Client: My target is a sugar-phosphate isomerase of the RpiB/LacA/LacB family, from Lachnospiraceae: MKVAIGSQRTGFPLKEAVKAALLSEGYEVLDLGSQTAQENYDFVEMVKNVAGTIKDGICEKGIVICGSGAGASLVANKIKGIYCVACESVFMAEKITPYNNCNVMAMGAYPVSLHQGAQMAVRFVKSSWGDGFSEEEKENLAKVYEKIRGVEAEFFR

My starting design is a 92-residue minibinder: GAIAQQKAVIAELKAAYAAYQNGEITPYEIGDELARLATQMIQIQKAHRDSGDTTLSEQELEDLVDEFFDIADDAFFEAPLDMLEEDPNDFL

How does it sit on the target?

Consultant: Every structure and binding effect here is computed, not measured. The binder's second helix lies along the target from F12 to E25 and also reaches A37 and Q38. Its third helix covers target P13, L14 and the stretch from A109 to H115. Its tail forms salt bridges with target R9 and backbone hydrogen bonds with G67 and S68.

Client: Binder L81 rests against target Y110. Tell me whether L81R affects binding.

Consultant: It seems to: predicted binding improves, and this becomes the working design. Arginine still lies against Y110, and binder L84 now joins it. Its long stem probably preserves the packing while its charged tip tolerates water.

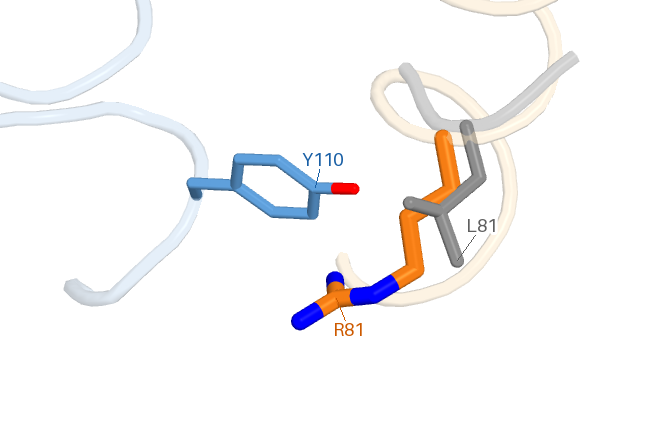
L81R beside target Y110, with the old side chain gray, the new one orange and the target blue. Throughout, dashed lines are the polar contacts of just the one model drawn; the discussion ignores those that don't recur across predictions.

Client: Binder Y28 touches target R9, A37 and Q38, and binder R81 touches Y110. Characterise the effect of Y28Q+R81E.

Consultant: Very unfavourable: predicted binding suffers badly. The candidate has no reliable placement, so contacts cannot explain the loss or single out either swap.

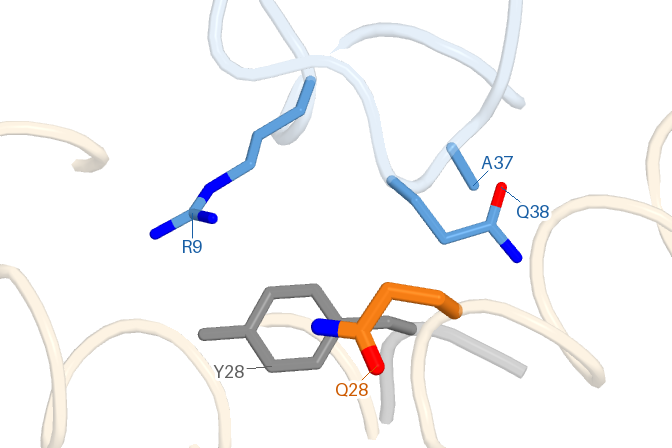
Y28Q with target R9, A37 and Q38.

Client: Binder F76 sits among target P13, L14, A109, S113 and L114. Would F76W be a gain or a loss?

Consultant: A large predicted loss. Tryptophan reaches target T10 but leaves L14 and S113. Binder L34 also loses target P13, and binder D73 its bond to H115. The larger ring probably fits poorly and displaces its neighbours.

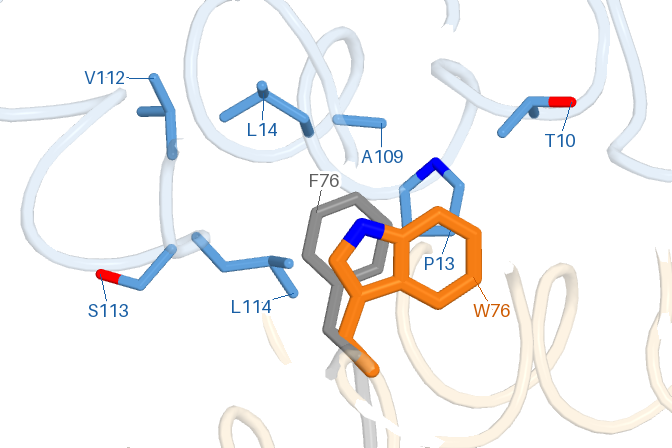
F76W among target T10, P13, L14, A109 and L114.

Client: Binder A38 grazes target A17, while binder L92 touches F43 and bonds through its backbone to Q8 and G67. Does A38V+L92N affect binding?

Consultant: It seems to: modelled binding improves, and both swaps are kept. Valine packs against target A17, and asparagine keeps F43 and G67, adds G71 and loses Q8. Other contacts shift too, especially along the tail. Better filling near A17 or a better-seated tail could be responsible.

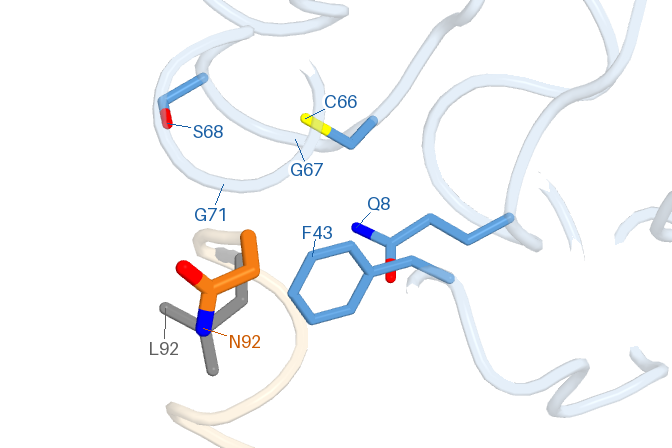
L92N near target Q8, F43, G67 and G71.

Client: Binder R81 now both packs against target Y110 and hydrogen-bonds to its backbone. How would you characterise R81V?

Consultant: Unfavourable: predicted binding suffers, so arginine stays. Valine hardly reaches Y110, and hydrogen bonds gained elsewhere don't compensate. A short, branched side chain probably cannot span this gap.

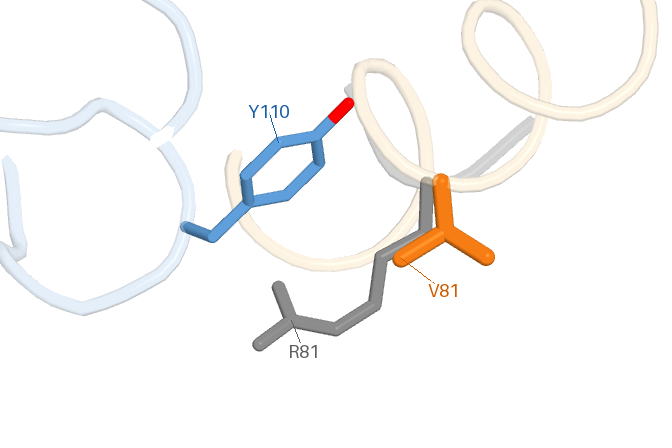
R81V beside target Y110.

Client: Back to binder Y28, against target R9, A37 and Q38. Is Y28E a gain or a loss?

Consultant: Neither one, by prediction, so tyrosine stays. Glutamate retains target A37 and Q38 and forms a salt bridge with R9, but binder D87 loses its own bridge to R9. One charge pair may simply replace another.

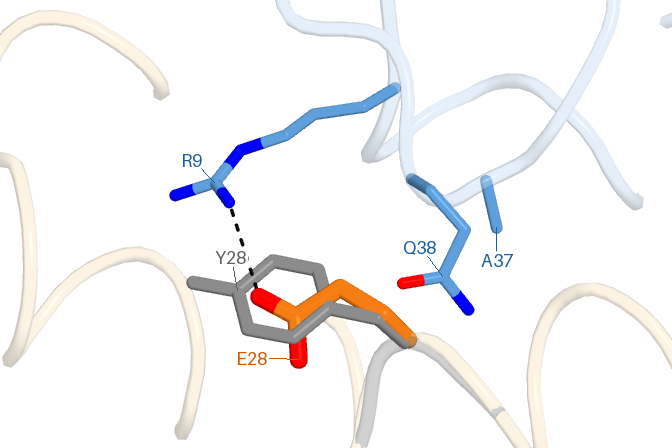
Y28E with target R9, A37 and Q38.

Client: Binder L34 touches target P13, and binder D73 touches S113 and bonds to the backbone of L114 and H115. Tell me whether L34F+D73A affects binding.

Consultant: It seems to: predicted binding weakens sharply, and no dependable bound arrangement emerges. Alanine cannot make aspartate's side-chain hydrogen bonds, and phenylalanine may crowd target P13, but both explanations are conjecture.

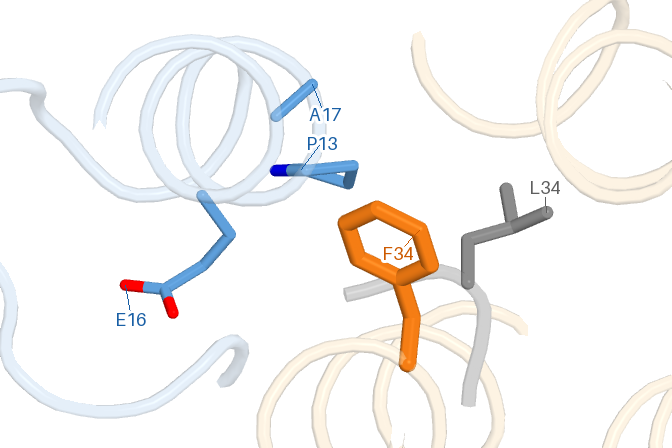
L34F near target P13, E16 and A17.

Client: Binder L84 leans on target Y110. Characterise the effect of L84F.

Consultant: Neutral: computed binding is essentially unaltered, and leucine stays. Phenylalanine also meets Y110, with contacts gained and lost elsewhere. The aromatic ring apparently offers little beyond what leucine supplies.

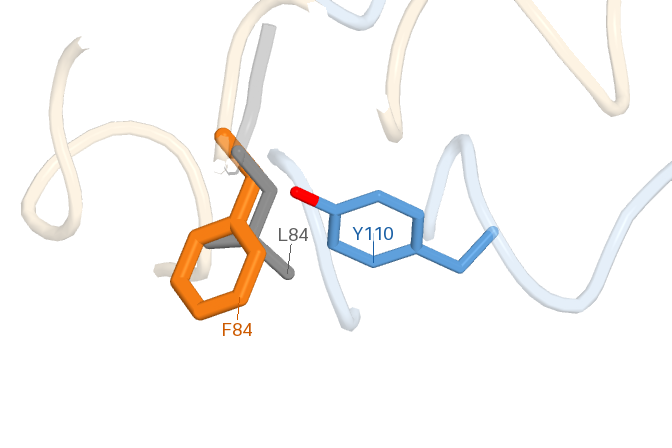
L84F beside target Y110.

Client: Binder P80 touches target A109 and Y110, and binder F91 lies against S68, bonding to it through the backbone. Would P80A+F91W be a gain or a loss?

Consultant: A predicted gain, and this is the new working design. Alanine keeps only target A109, while tryptophan adds a hydrogen bond to S68. The tail gains bonds to target T10, G67 and A72, although two to Y110 go. Tryptophan's ring NH may help anchor the tail, or removing proline may relax the helix; the pair doesn't separate these effects.

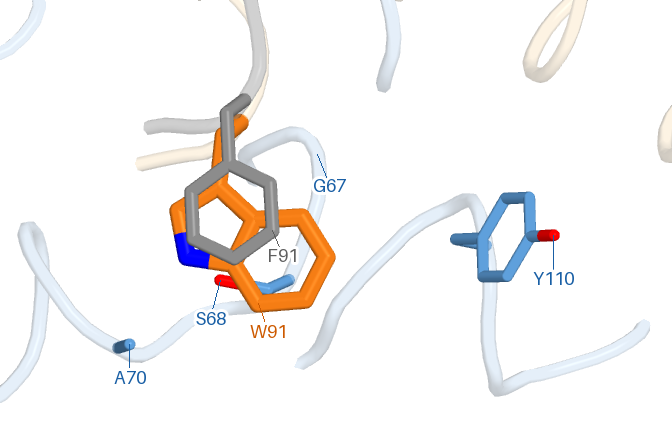
F91W near target G67, S68, A70 and Y110.

Client: Binder F76 covers target P13, L14, A109 and L114. Binder D90 pairs with target R9 and bonds to Q8, T10 and G67. Does F76D+D90E affect binding?

Consultant: It doesn't appear to in the predictions, so neither is adopted. Aspartate keeps only target P13 and L114, while glutamate holds the same partners and engages T10 more extensively. A better tail grip might offset the lost packing, or the ring may matter less than its contacts suggest.

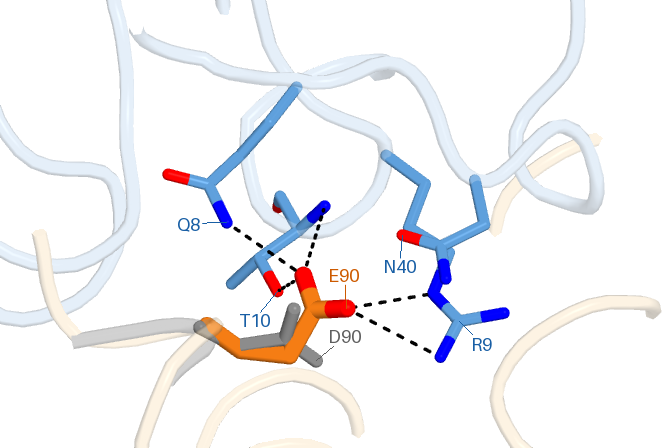
D90E with target Q8, R9, T10 and N40.

Client: Binder A35 sits against target F12 and E16, and binder F76 on that same hydrophobic patch. Characterise A35E+F76W.

Consultant: Strongly unfavourable: predicted binding falls far. Glutamate lands near target E16, where like charges probably repel. Tryptophan bonds to the backbone of target A109 but loses L14, and the second helix loses packing against A37. Since F76W is already harmful alone, glutamate's share is uncertain.

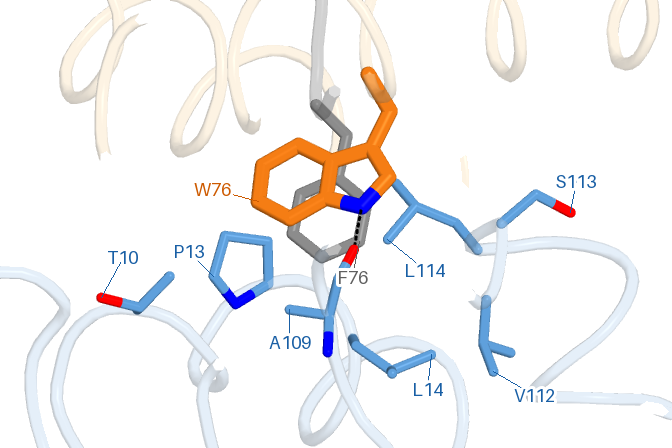
F76W among target P13, L14, A109, S113 and L114.

Client: Binder L84 still touches target Y110. Is L84I a gain or a loss?

Consultant: Neither one, as modelled, and the working design stands. Isoleucine keeps target Y110 and adds G67. This position seems to accept several hydrophobic shapes.

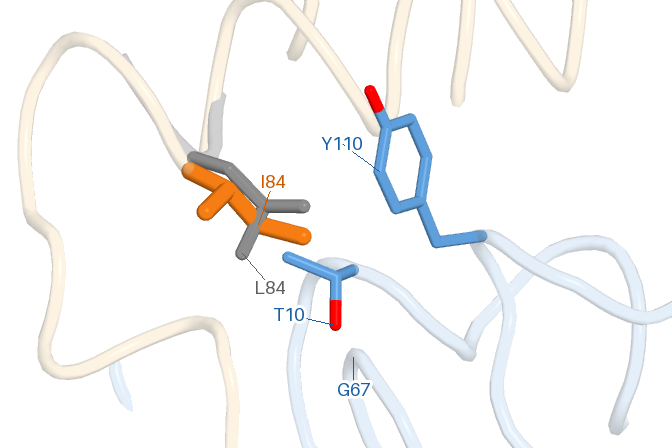
L84I with target T10, G67 and Y110.

Client: Binder Y28 still meets target R9, A37 and Q38. Tell me whether Y28E affects binding in the present working design.

Consultant: It doesn't appear to: predicted binding holds level, and tyrosine remains. Again glutamate pairs with target R9 at the expense of binder D87, which suggests the two acids compete for one partner.

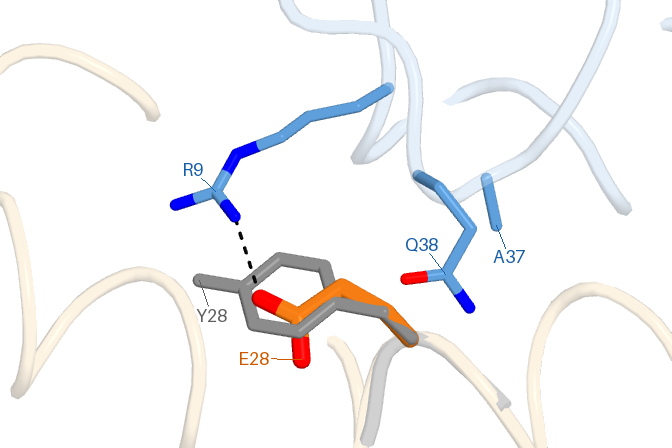
Y28E beside target R9, A37 and Q38.

Client: Binder D32 hydrogen-bonds to target Q38 and the backbone of A37, while binder A72 only brushes L114. Characterise D32Y+A72S.

Consultant: Unfavourable: modelled binding suffers. Tyrosine loses both bonds and scarcely meets target A37, which binder Y28 also lets go. Serine remains as peripheral as alanine. The lost hydrogen bonds are the likelier cause, though neither swap is seen alone.

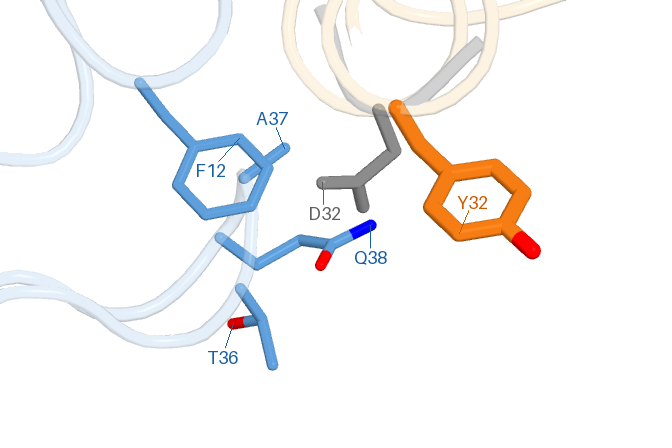
D32Y near target F12, T36, A37 and Q38.

Client: Binder K46 rests on target S24. Would K46F be a gain or a loss?

Consultant: Neither is predicted, so lysine stays. Phenylalanine touches target S24 and E25, and binder R49 trades a bond with S24 for a salt bridge with E25. This end of the interface seems able to rearrange at little cost.

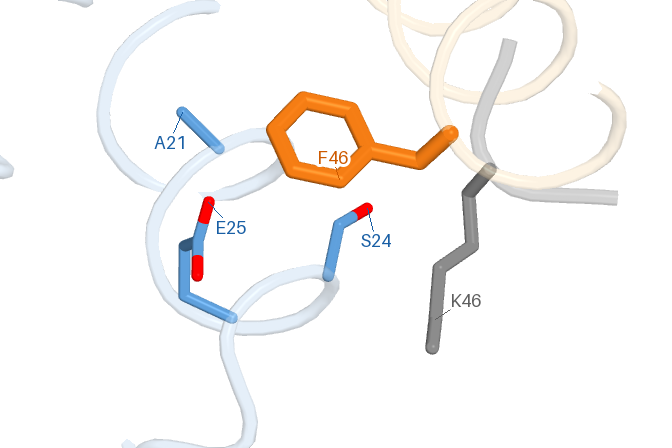
K46F with target A21, S24 and E25.

Client: Binder F76 contacts target P13, L14, A109 and L114. Binder N92 touches target F43 and G71, with backbone bonds to G69 through A72. Does F76T+N92E affect binding?

Consultant: It seems to: computed binding weakens, and the candidate is dropped. Threonine loses target L14 and A109. Glutamate keeps the packing, but a bond to target G71 replaces the backbone network. Either loss could matter, though the tolerated candidate containing F76D casts some suspicion on the tail.

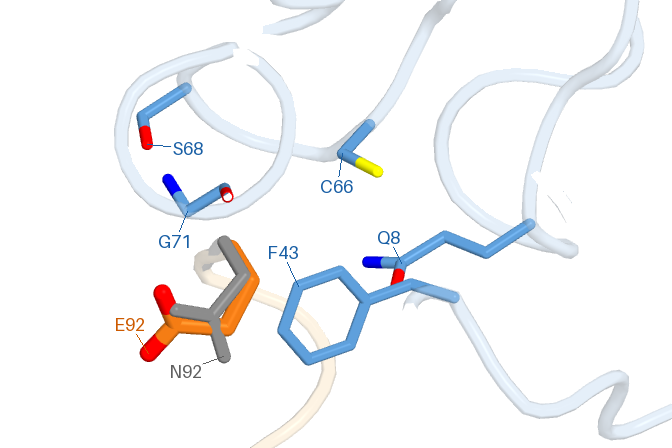
N92E near target Q8, F43, S68 and G71.

Client: Binder Y28 lies against target R9, A37 and Q38, and binder F69 against L114 and H115. Characterise Y28E+F69Y.

Consultant: Neutral: expected binding is about the same, so neither is kept. Glutamate again takes over binder D87's bridge to target R9. The new tyrosine keeps phenylalanine's partners, and its hydroxyl apparently adds little.

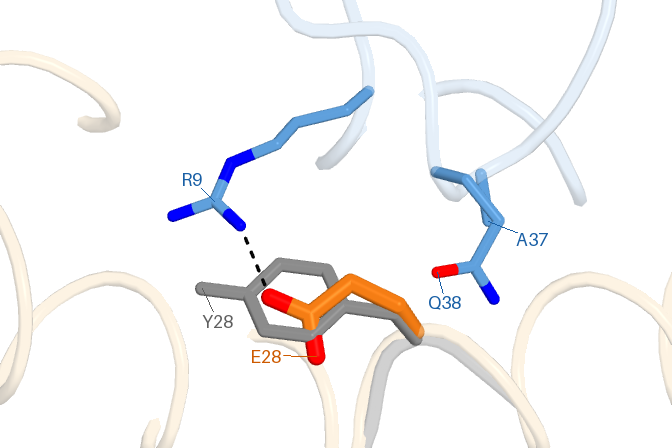
Y28E against target R9, A37 and Q38.

Client: Which design comes out best overall?

Consultant: The one carrying A38V+P80A+L81R+F91W+L92N. It is predicted to bind far better than the start, with a confidently modelled interface.

Its sequence is: GAIAQQKAVIAELKAAYAAYQNGEITPYEIGDELARLVTQMIQIQKAHRDSGDTTLSEQELEDLVDEFFDIADDAFFEAARDMLEEDPNDWN

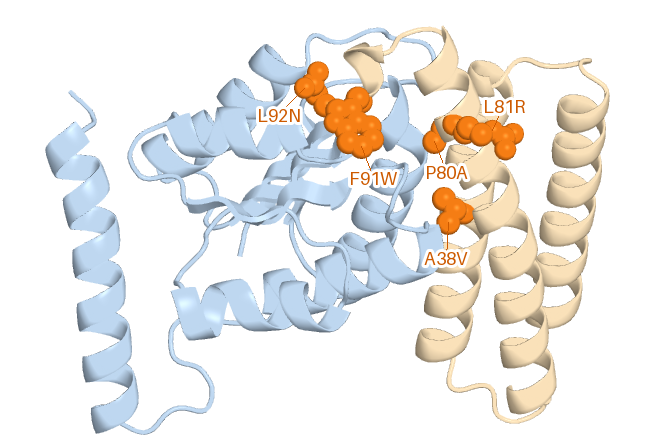
The final complex, with the target pale blue, the binder pale orange and side chains that differ from the start as orange spheres.

Client: So what does this target want from a binder?

Consultant: The predictions favour hydrophobic packing from two helices, flanked by hydrogen bonds. On the binder, L34, A35, V38 and I42 cover the target helix around P13 and A17, while F69 and F76 meet target L114. Binder aspartates 32 and 73 bond to the target's backbone. Beside target Y110, the predictions favour a long arginine at binder position 81 and accept leucine, isoleucine or phenylalanine at 84.

They also favour a tail with acids near target R9 and a backbone bonded along G67 to A72. Binder W91 and N92 suit that arrangement, though each arrives with a second swap. Binder positions 28, 46 and 69 allow some variation.

They argue against tryptophan at binder position 76 and valine at 81. With less certainty, because the evidence comes from pairs, they disfavour removing either helix aspartate at 32 or 73, enlarging 34, or placing glutamate at 35, 81 or 92. A new salt bridge that merely displaces an existing one brings no predicted benefit.